# Side-chain swaps in a nanobody against a DUF6455 domain-containing protein

The target is a DUF6455 domain-containing protein.

Target sequence: MLDTRPNQPLGDEKEHYWLVQRMAQANGTDLVAAVDAGLLTQADWAGMVQRCRGCQWAEGCQRWLDRPVDALRETPEACVNHAWFAELQDWLRE

Starting nanobody sequence: EVQLVESGGGLVQPGGSLTLSCAASGFTISTYHLAWYRQAPGKKRELVAYINTGGSTLYMKSVKGRFTISRDNAKNSVYLQMNSLRAEDTAVYYCAAREPGYPRRYWGQGTLVTVSS

Here is the predicted structure of the unmutated complex.
């Protein structure tokens, strides 16, 4: 997934790698279970990270993730991986 | 044009067996993740069986040991072998396909399986 801004570099891979994992933790998506079950392959994971690196809502995402919340939250509509998390949650529900 | 066409549904008695088939066109299934879902009247659609591009499979708990998902890349088709059928297996069964790296699923039209005496 390319950054939608003209001629802008993609976001840092290591940073967005962790942002995707933080979002999964916040919305209750068990990425480890998905990988172990074969539902989330390396190609799938790479696609999620690459999509996140192209996100134009990164500052909003970090503020949202930084909120001190004790409960699971639904994935924000603004998250470029919203569809991914929706599908993963659907798959893991059995 | 991407298409999935299910077949093989029908009426079967409890304890019986049935094989569902799903023929794909417009894409090559060998590079896709494949699945069977089902939806009973008044219930949410649920994942029944899944097979990824590497051959790893997943089954819902209630069908594990009774159902088998398989693919035949030469025929561009995916199958669901259903054994020891029970009344609660009655549903419309849907074939689904997903390209690795993308969350979008393509769906077939569904085939009805009725398990009844």
């Amino acid at each position: 997934m390319l950054d939608t801004r003209p001629n802008q570099p993609l976001g840092d891979e290591k940073e967005h790698y962790w942002l995707v994992q933080r979002m999964a933790q916040a919305n209750g998506t068990d990425l480890v279970a998905a990988v172990d079950a074969g539902l989330l392959t390396q190609a799938d994971w790479a696609g999620m990270v690459q999509r996140c690196r192209g996100c134009q809502w990164a500052e909003g995402c970090q503020r949202w993730l930084d909120r001190p919340v004790d409960a699971l939250r639904e994935t924000p509509e603004a998250c470029v991986n919203h569809a991914w998390f929706a599908e993963l949650q659907d798959w893991l529900r059995e | 044009e991407v298409q999935l066409v299910e077949s093989g549904g029908g009426l079967v008695q409890p304890g019986g067996s049935l094989t569902l088939s799903c023929a794909a066109s417009g894409f090559t299934i060998s590079t896709y993740h494949l699945a069977w879902y089902r939806q009973a009247p008044g219930k949410k659609r649920e994942l029944v069986a899944y097979i990824n591009t590497g051959g790893s499979t997943l089954y819902m708990k209630s069908v594990k040991g009774r159902f088998t998902i398989s693919r035949d890349n030469a025929k561009n088709s995916v199958y669901l072998q259903m054994n020891s059928l029970r009344a609660e297996d009655t549903a419309v069964y849907y074939c689904a396909a997903r390209e690795p790296g993308y969350p979008r699923r393509y769906w077939g039209q569904g085939t009805l399986v009725t398990v009844s005496s």

All structures and outcomes described here are computed predictions, and none has been tested by experiment.

## 1. H33F

The first mutant carries H33F in CDR1 and ranks far worse than the starting design, which remains the reference. H33 rests against target T41 and hydrogen bonds to target D44, whereas the F33 nanobody cannot be placed on the target with confidence. Phenylalanine keeps a ring but has no polar atoms in its side chain, so the loss of a partner for the aspartate is a likely cause.

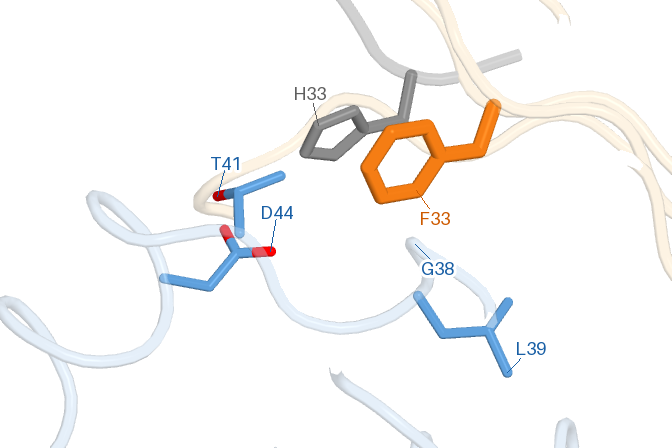
H33F beside target G38, L39, T41 and D44, with the old side chain in gray, the new one in orange and target residues in blue. Here and below, any dashes link polar atoms that lie close in one sampled model; only those that persist from model to model count as bonds in the text.

## 2. L58H

With L58H in CDR2, the modelled interaction gets stronger, and this mutant becomes the reference. Histidine lies against target A37 and L39, just as leucine does, so the local contacts do not explain the gain. Elsewhere, binder framework residue Y37 acquires a hydrogen bond to target W91, which may reflect a small change in how the nanobody sits.

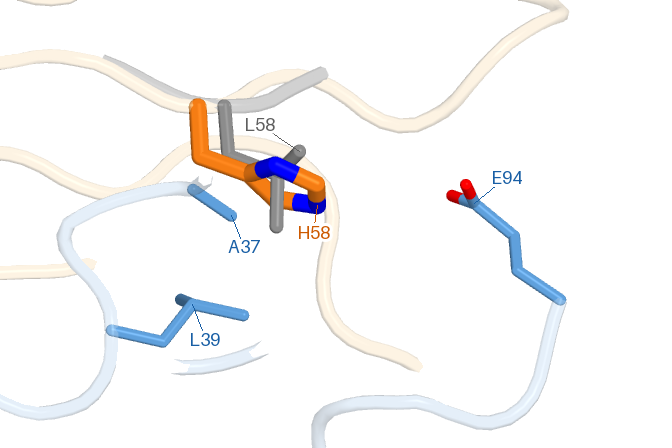
L58H with target A37, L39 and E94.

## 3. N52D

The CDR2 mutant N52D is predicted to bind far worse and is set aside. N52 hydrogen bonds to the backbone of target G38 and leans on target T41, both loop residues; with aspartate, no reliable binding arrangement emerges. The two side chains are almost the same shape, which points to chemistry as the cause: aspartate cannot donate a hydrogen bond, and it brings a negative charge close to the target backbone.

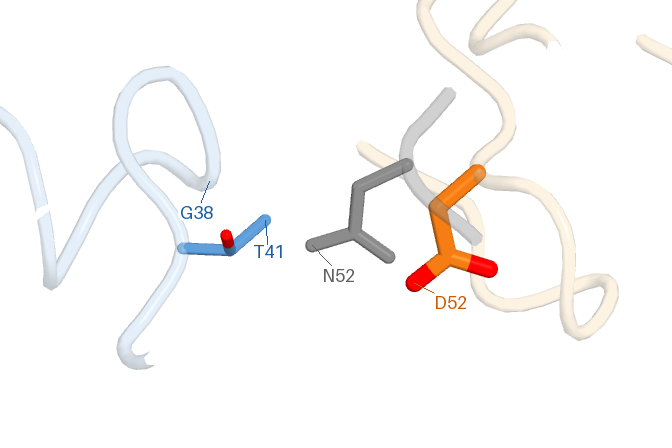
N52D next to target G38 and T41.

## 4. Y102P

Y102P, in CDR3, ranks worse than the reference. The tyrosine only grazes target D44 and W84, and the proline only grazes target R51, while binder Y50 gains a contact with target W91. Such light contacts say little about the decline. Proline restricts the backbone and removes its amide hydrogen, so it may distort the loop.

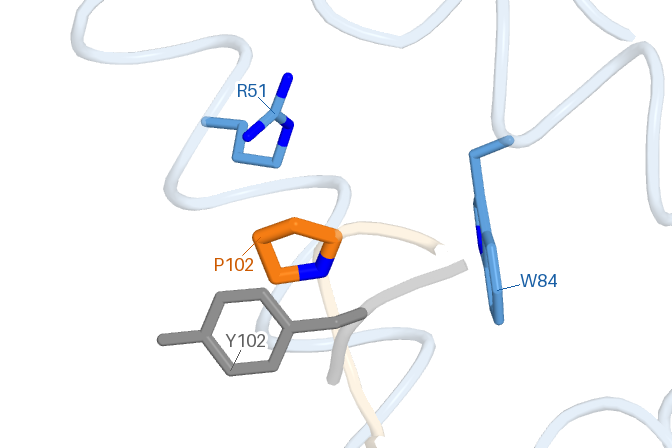
Y102P near target R51 and W84.

## 5. Y50V

The swap Y50V in CDR2 weakens the modelled interaction, and tyrosine stays. Y50 both lies against target L39 and hydrogen bonds to its backbone. Valine keeps the nonpolar contact but cannot make the bond, and binder N52 also loses touch with target T41. The short side chain appears to hold this target loop less well.

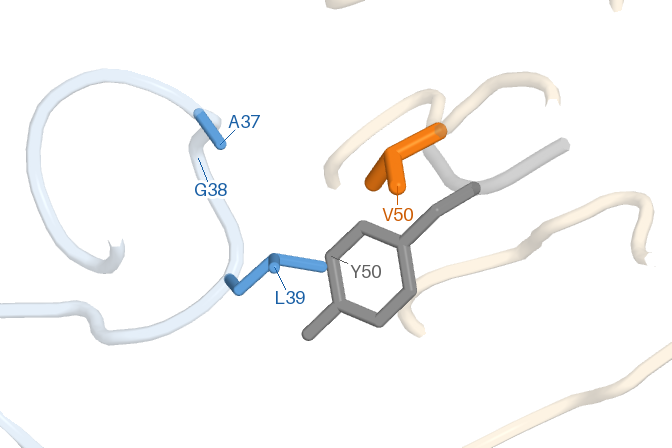
Y50V alongside target A37, G38 and L39.

## 6. R105F

The mutant with R105F in CDR3 is predicted to bind better and takes over as the reference, now carrying L58H and R105F. Arginine forms a salt bridge with target E87, whereas phenylalanine settles against target W91, a turn further along the helix. An unfavorable approach between binder K44 and target R93, both positive, also disappears. Covering the broad tryptophan ring is plausibly worth more than a salt bridge that must compete with water.

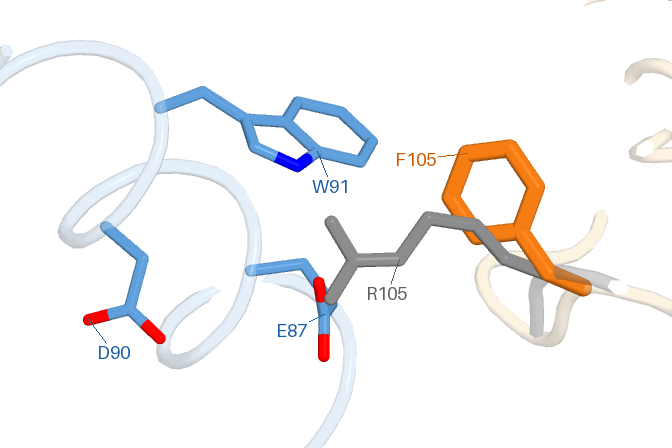
R105F with target E87, D90 and W91.

## 7. H58V

H58V in CDR2 ranks worse, so histidine is retained. In the current reference H58 touches target L39, while valine reaches both that residue and target A37. The added nonpolar contact brings no benefit, which suggests that shape or polarity matters more here than hydrophobicity.

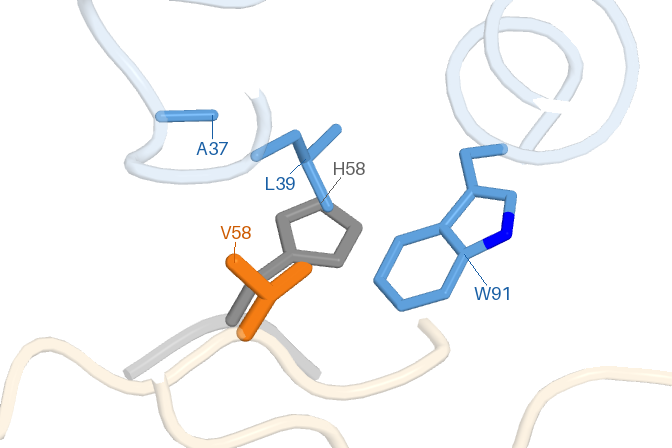
H58V beside target A37, L39 and W91.

## 8. Y102L

The modelled interaction gets stronger with Y102L in CDR3, and the swap joins the reference. Tyrosine brushes target R51 and W84, and leucine brushes only W84. The clearer change is at binder R98, whose salt bridge moves from target D44 to target E87. Leucine may therefore act through the arrangement of CDR3, since it contributes little direct contact.

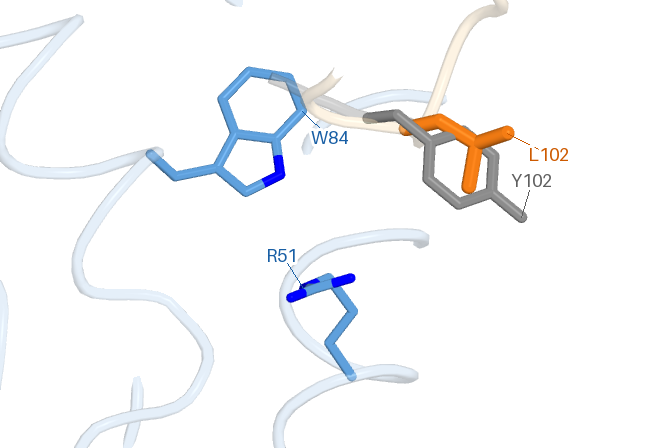
Y102L near target R51 and W84.

## 9. P103V

At the next CDR3 position, P103V ranks about the same, and the reference keeps its proline. P103 sits against target R51 and W84, while valine meets target A83, W84 and E87. Binder R98 returns from target E87 to D44, and binder H33 loses its packing against that aspartate. Either compact nonpolar side chain seems adequate beside the tryptophan, and a change in the partner of R98 need not bring a change in rank.

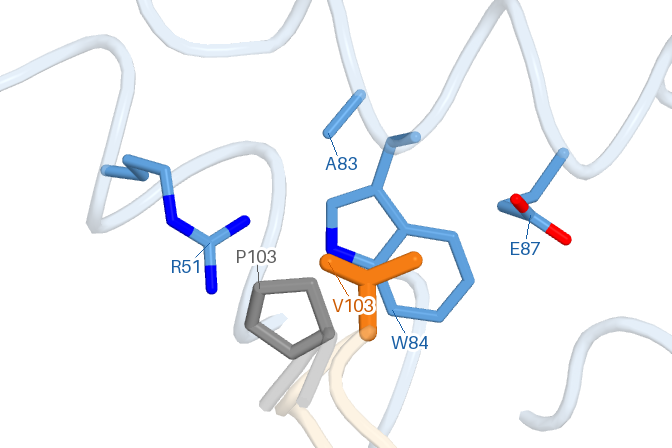
P103V among target R51, A83, W84 and E87.

## 10. L102P

The CDR3 swap L102P makes the modelled interaction much weaker and is not kept. Both residues make only glancing contact with target W84, although binder R98 loses its packing on that tryptophan in the mutant. Proline has now fared worse than both tyrosine and leucine here, consistent with a backbone conformation that its ring accommodates poorly.

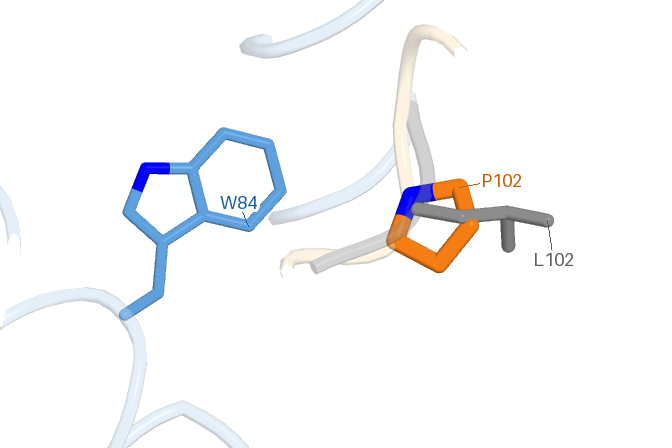
L102P next to target W84.

## 11. H58R

With H58R in CDR2, the nanobody is predicted to bind far worse than the reference. Histidine rests on target L39, but the arginine mutant has no dependable docked structure from which to read contacts. A long, charged side chain is probably hard to fit against this small nonpolar patch.

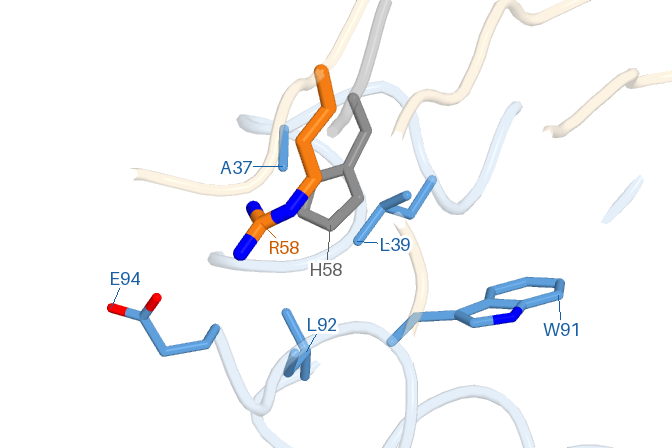
H58R with target A37, L39, W91, L92 and E94.

## 12. H58I

H58I, at the same position, ranks far worse, and histidine again stays. Isoleucine adds target A37 to the existing contact with target L39, but the surrounding interface shifts. Binder Y50 comes away from target W91, and binder H33 no longer packs against target D44. Binder R98 trades its salt bridge with target E87 for one with D44 and a hydrogen bond to the L39 backbone. Isoleucine, like valine, branches close to the backbone, and that shape may seat CDR2 less favorably.

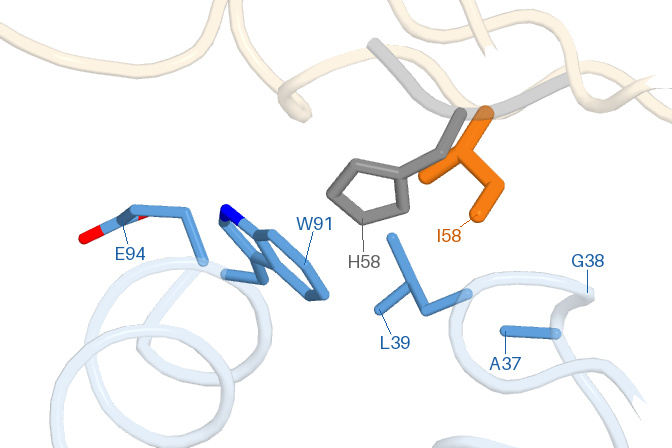
H58I among target A37, G38, L39, W91 and E94.

## 13. Y59F

Predicted binding is essentially unchanged by Y59F in CDR2, and the swap is not carried forward. Neither ring makes a persistent contact with the target, so the tyrosine hydroxyl appears to matter little to the interface.

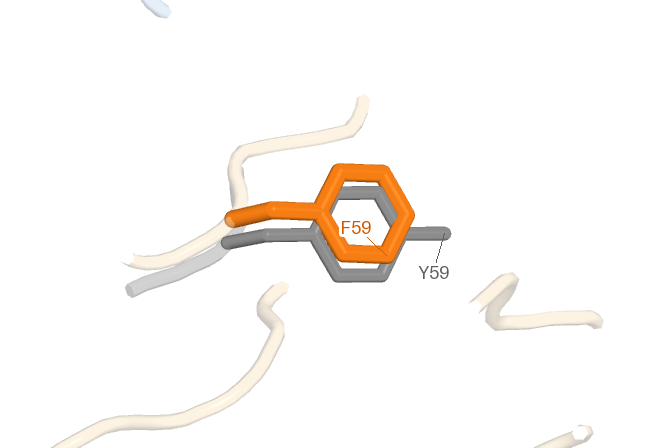
Y59F, with no target residue close enough to be drawn.

## 14. R104D

The CDR3 mutant R104D ranks better and becomes the reference, adding to L58H, Y102L and R105F. Neither arginine nor aspartate touches the target consistently, and the only change elsewhere is that binder R98 stops packing against target W84. The contacts do not account for the gain. Reversing the charge might alter the conformation or electrostatics of the loop, but this is conjecture.

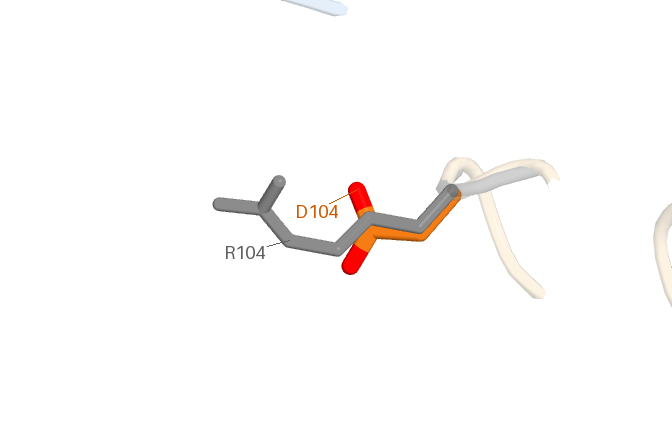
R104D, with no target residue near enough to appear.

## 15. H58D

The modelled interaction becomes much weaker with H58D in CDR2, leaving the reference as it is. Where histidine lies against target L39, aspartate only skims target A37 and L39. Binder H33, Y50 and R98 undergo the same contact changes as in the isoleucine mutant, and binder P103 gains target A83. A short carboxylate is costly to strip of water, and this nonpolar patch probably offers it no compensation.

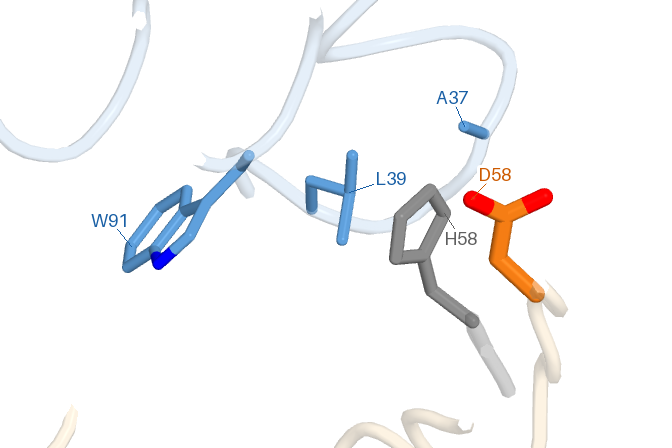
H58D beside target A37, L39 and W91.

## 16. Y50M

Y50M in CDR2 is predicted to bind worse and is dropped. In this reference the tyrosine contacts target L39 and W91, and methionine reaches both. However, packing is lost between binder H33 and target D44, and between binder K61 and target E94. Binder R98 leaves target E87 for D44 and the L39 backbone, while binder P103 picks up target A83. Together with the valine result, this suggests that the rigid ring, its hydroxyl or both help to position the nanobody.

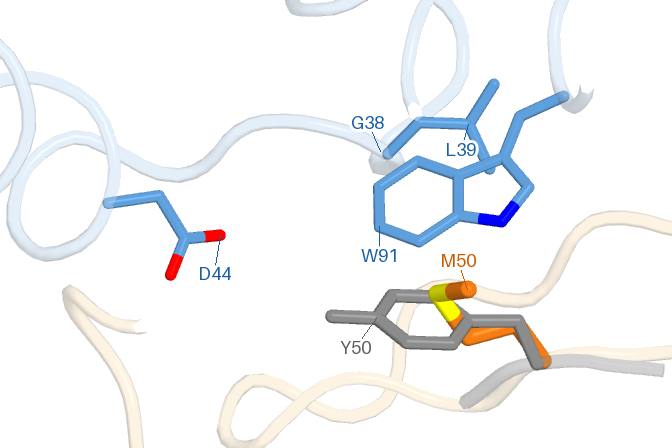
Y50M with target G38, L39, D44 and W91.

## 17. L102F

The CDR3 mutant L102F ranks about level with the reference, which retains leucine. Both side chains make only faint contact with target W84, and nothing changes elsewhere. The position seems to accept an aliphatic or an aromatic hydrophobic group; the contacts do not show why the closely related tyrosine ranks below leucine.

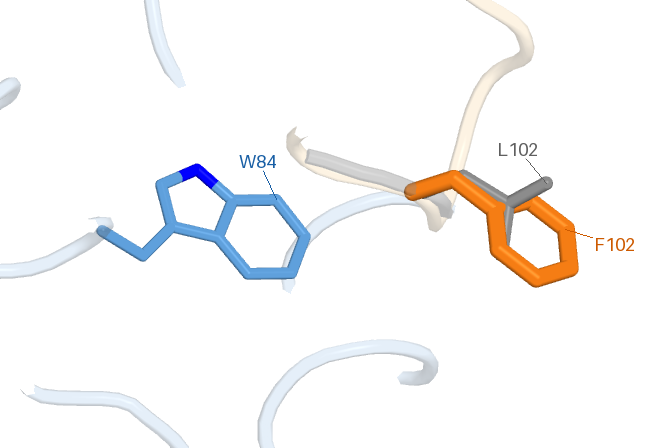
L102F next to target W84.

## 18. F105P

With F105P in CDR3 the modelled interaction gets weaker, so phenylalanine is kept. Its ring lies on target W91, whereas proline has no lasting contact with the target. Binder R98 also switches from target E87 to D44, and binder H33 loses its packing on that aspartate. Removal of the aromatic contact is the simplest explanation, although the backbone constraint of proline may contribute.

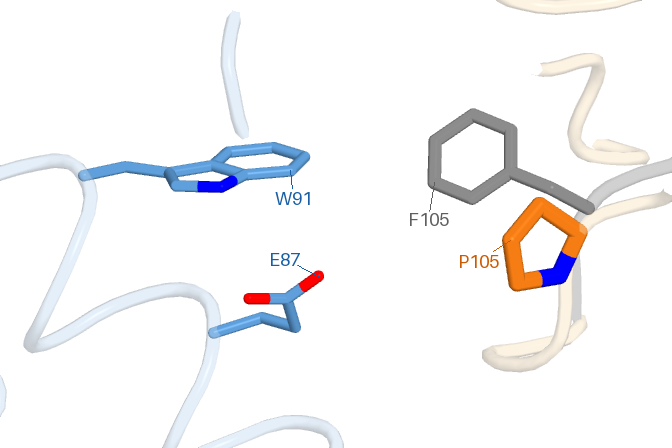
F105P near target E87 and W91.

## 19. H33R

H33R in CDR1 ranks far worse and is not adopted. H33 fits against target T41 and D44 and hydrogen bonds to the latter, while the arginine mutant yields no trustworthy placement. Arginine could in principle pair with an aspartate, but it is much longer than histidine. Since phenylalanine also fares badly, the site appears to need compact size and hydrogen bonding together.

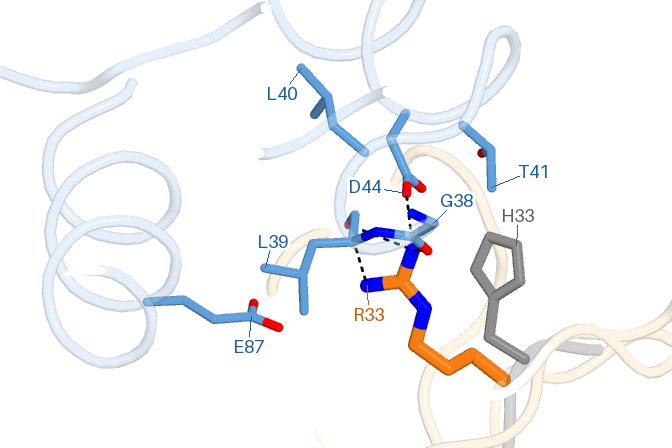
H33R among target G38, L39, L40, T41, D44 and E87.

## The final design and what the predictions favor

The best design of the series is mutant 14, which combines L58H, Y102L, R104D and R105F. It ranks far better than the starting nanobody, and its interface is predicted with confidence.

Final sequence: EVQLVESGGGLVQPGGSLTLSCAASGFTISTYHLAWYRQAPGKKRELVAYINTGGSTHYMKSVKGRFTISRDNAKNSVYLQMNSLRAEDTAVYYCAAREPGLPDFYWGQGTLVTVSS

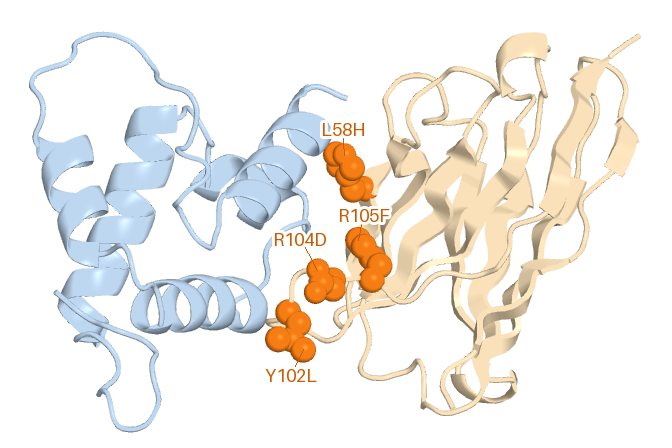
The whole final complex, with the target in pale blue, the binder in pale orange and the side chains that differ from the start as orange spheres.

The predictions favor a binder that engages two parts of the target. Along target G38 to D44, they call for closely fitting side chains with polar groups. Binder H33 hydrogen bonds to target D44, binder N52 bonds to the backbone of target G38, and both touch target T41. Binder Y50 and H58 lay their rings against target L39, and each outranks every alternative tried at its position.

On the target helix bearing W84, E87 and W91, the predictions mainly favor nonpolar and aromatic packing. Binder Y37, L47, Y50, R98 and F105 surround target W91, and R98 also forms a salt bridge with target E87. Binder P103 covers target R51 and W84, with valine ranking about equally there. Backbone hydrogen bonds from binder G101 to target D44 and from binder K61 to target E94 complete the interface. At positions with little or no target contact, leucine or phenylalanine is favored at binder 102, and aspartate over arginine at binder 104.

In the binder, the predictions disfavor phenylalanine or arginine at 33, aspartate at 52, valine or methionine at 50, and proline at 102 or 105. At 58 they disfavor aliphatic side chains as well as arginine and aspartate, even when the replacement touches more of the target than histidine does.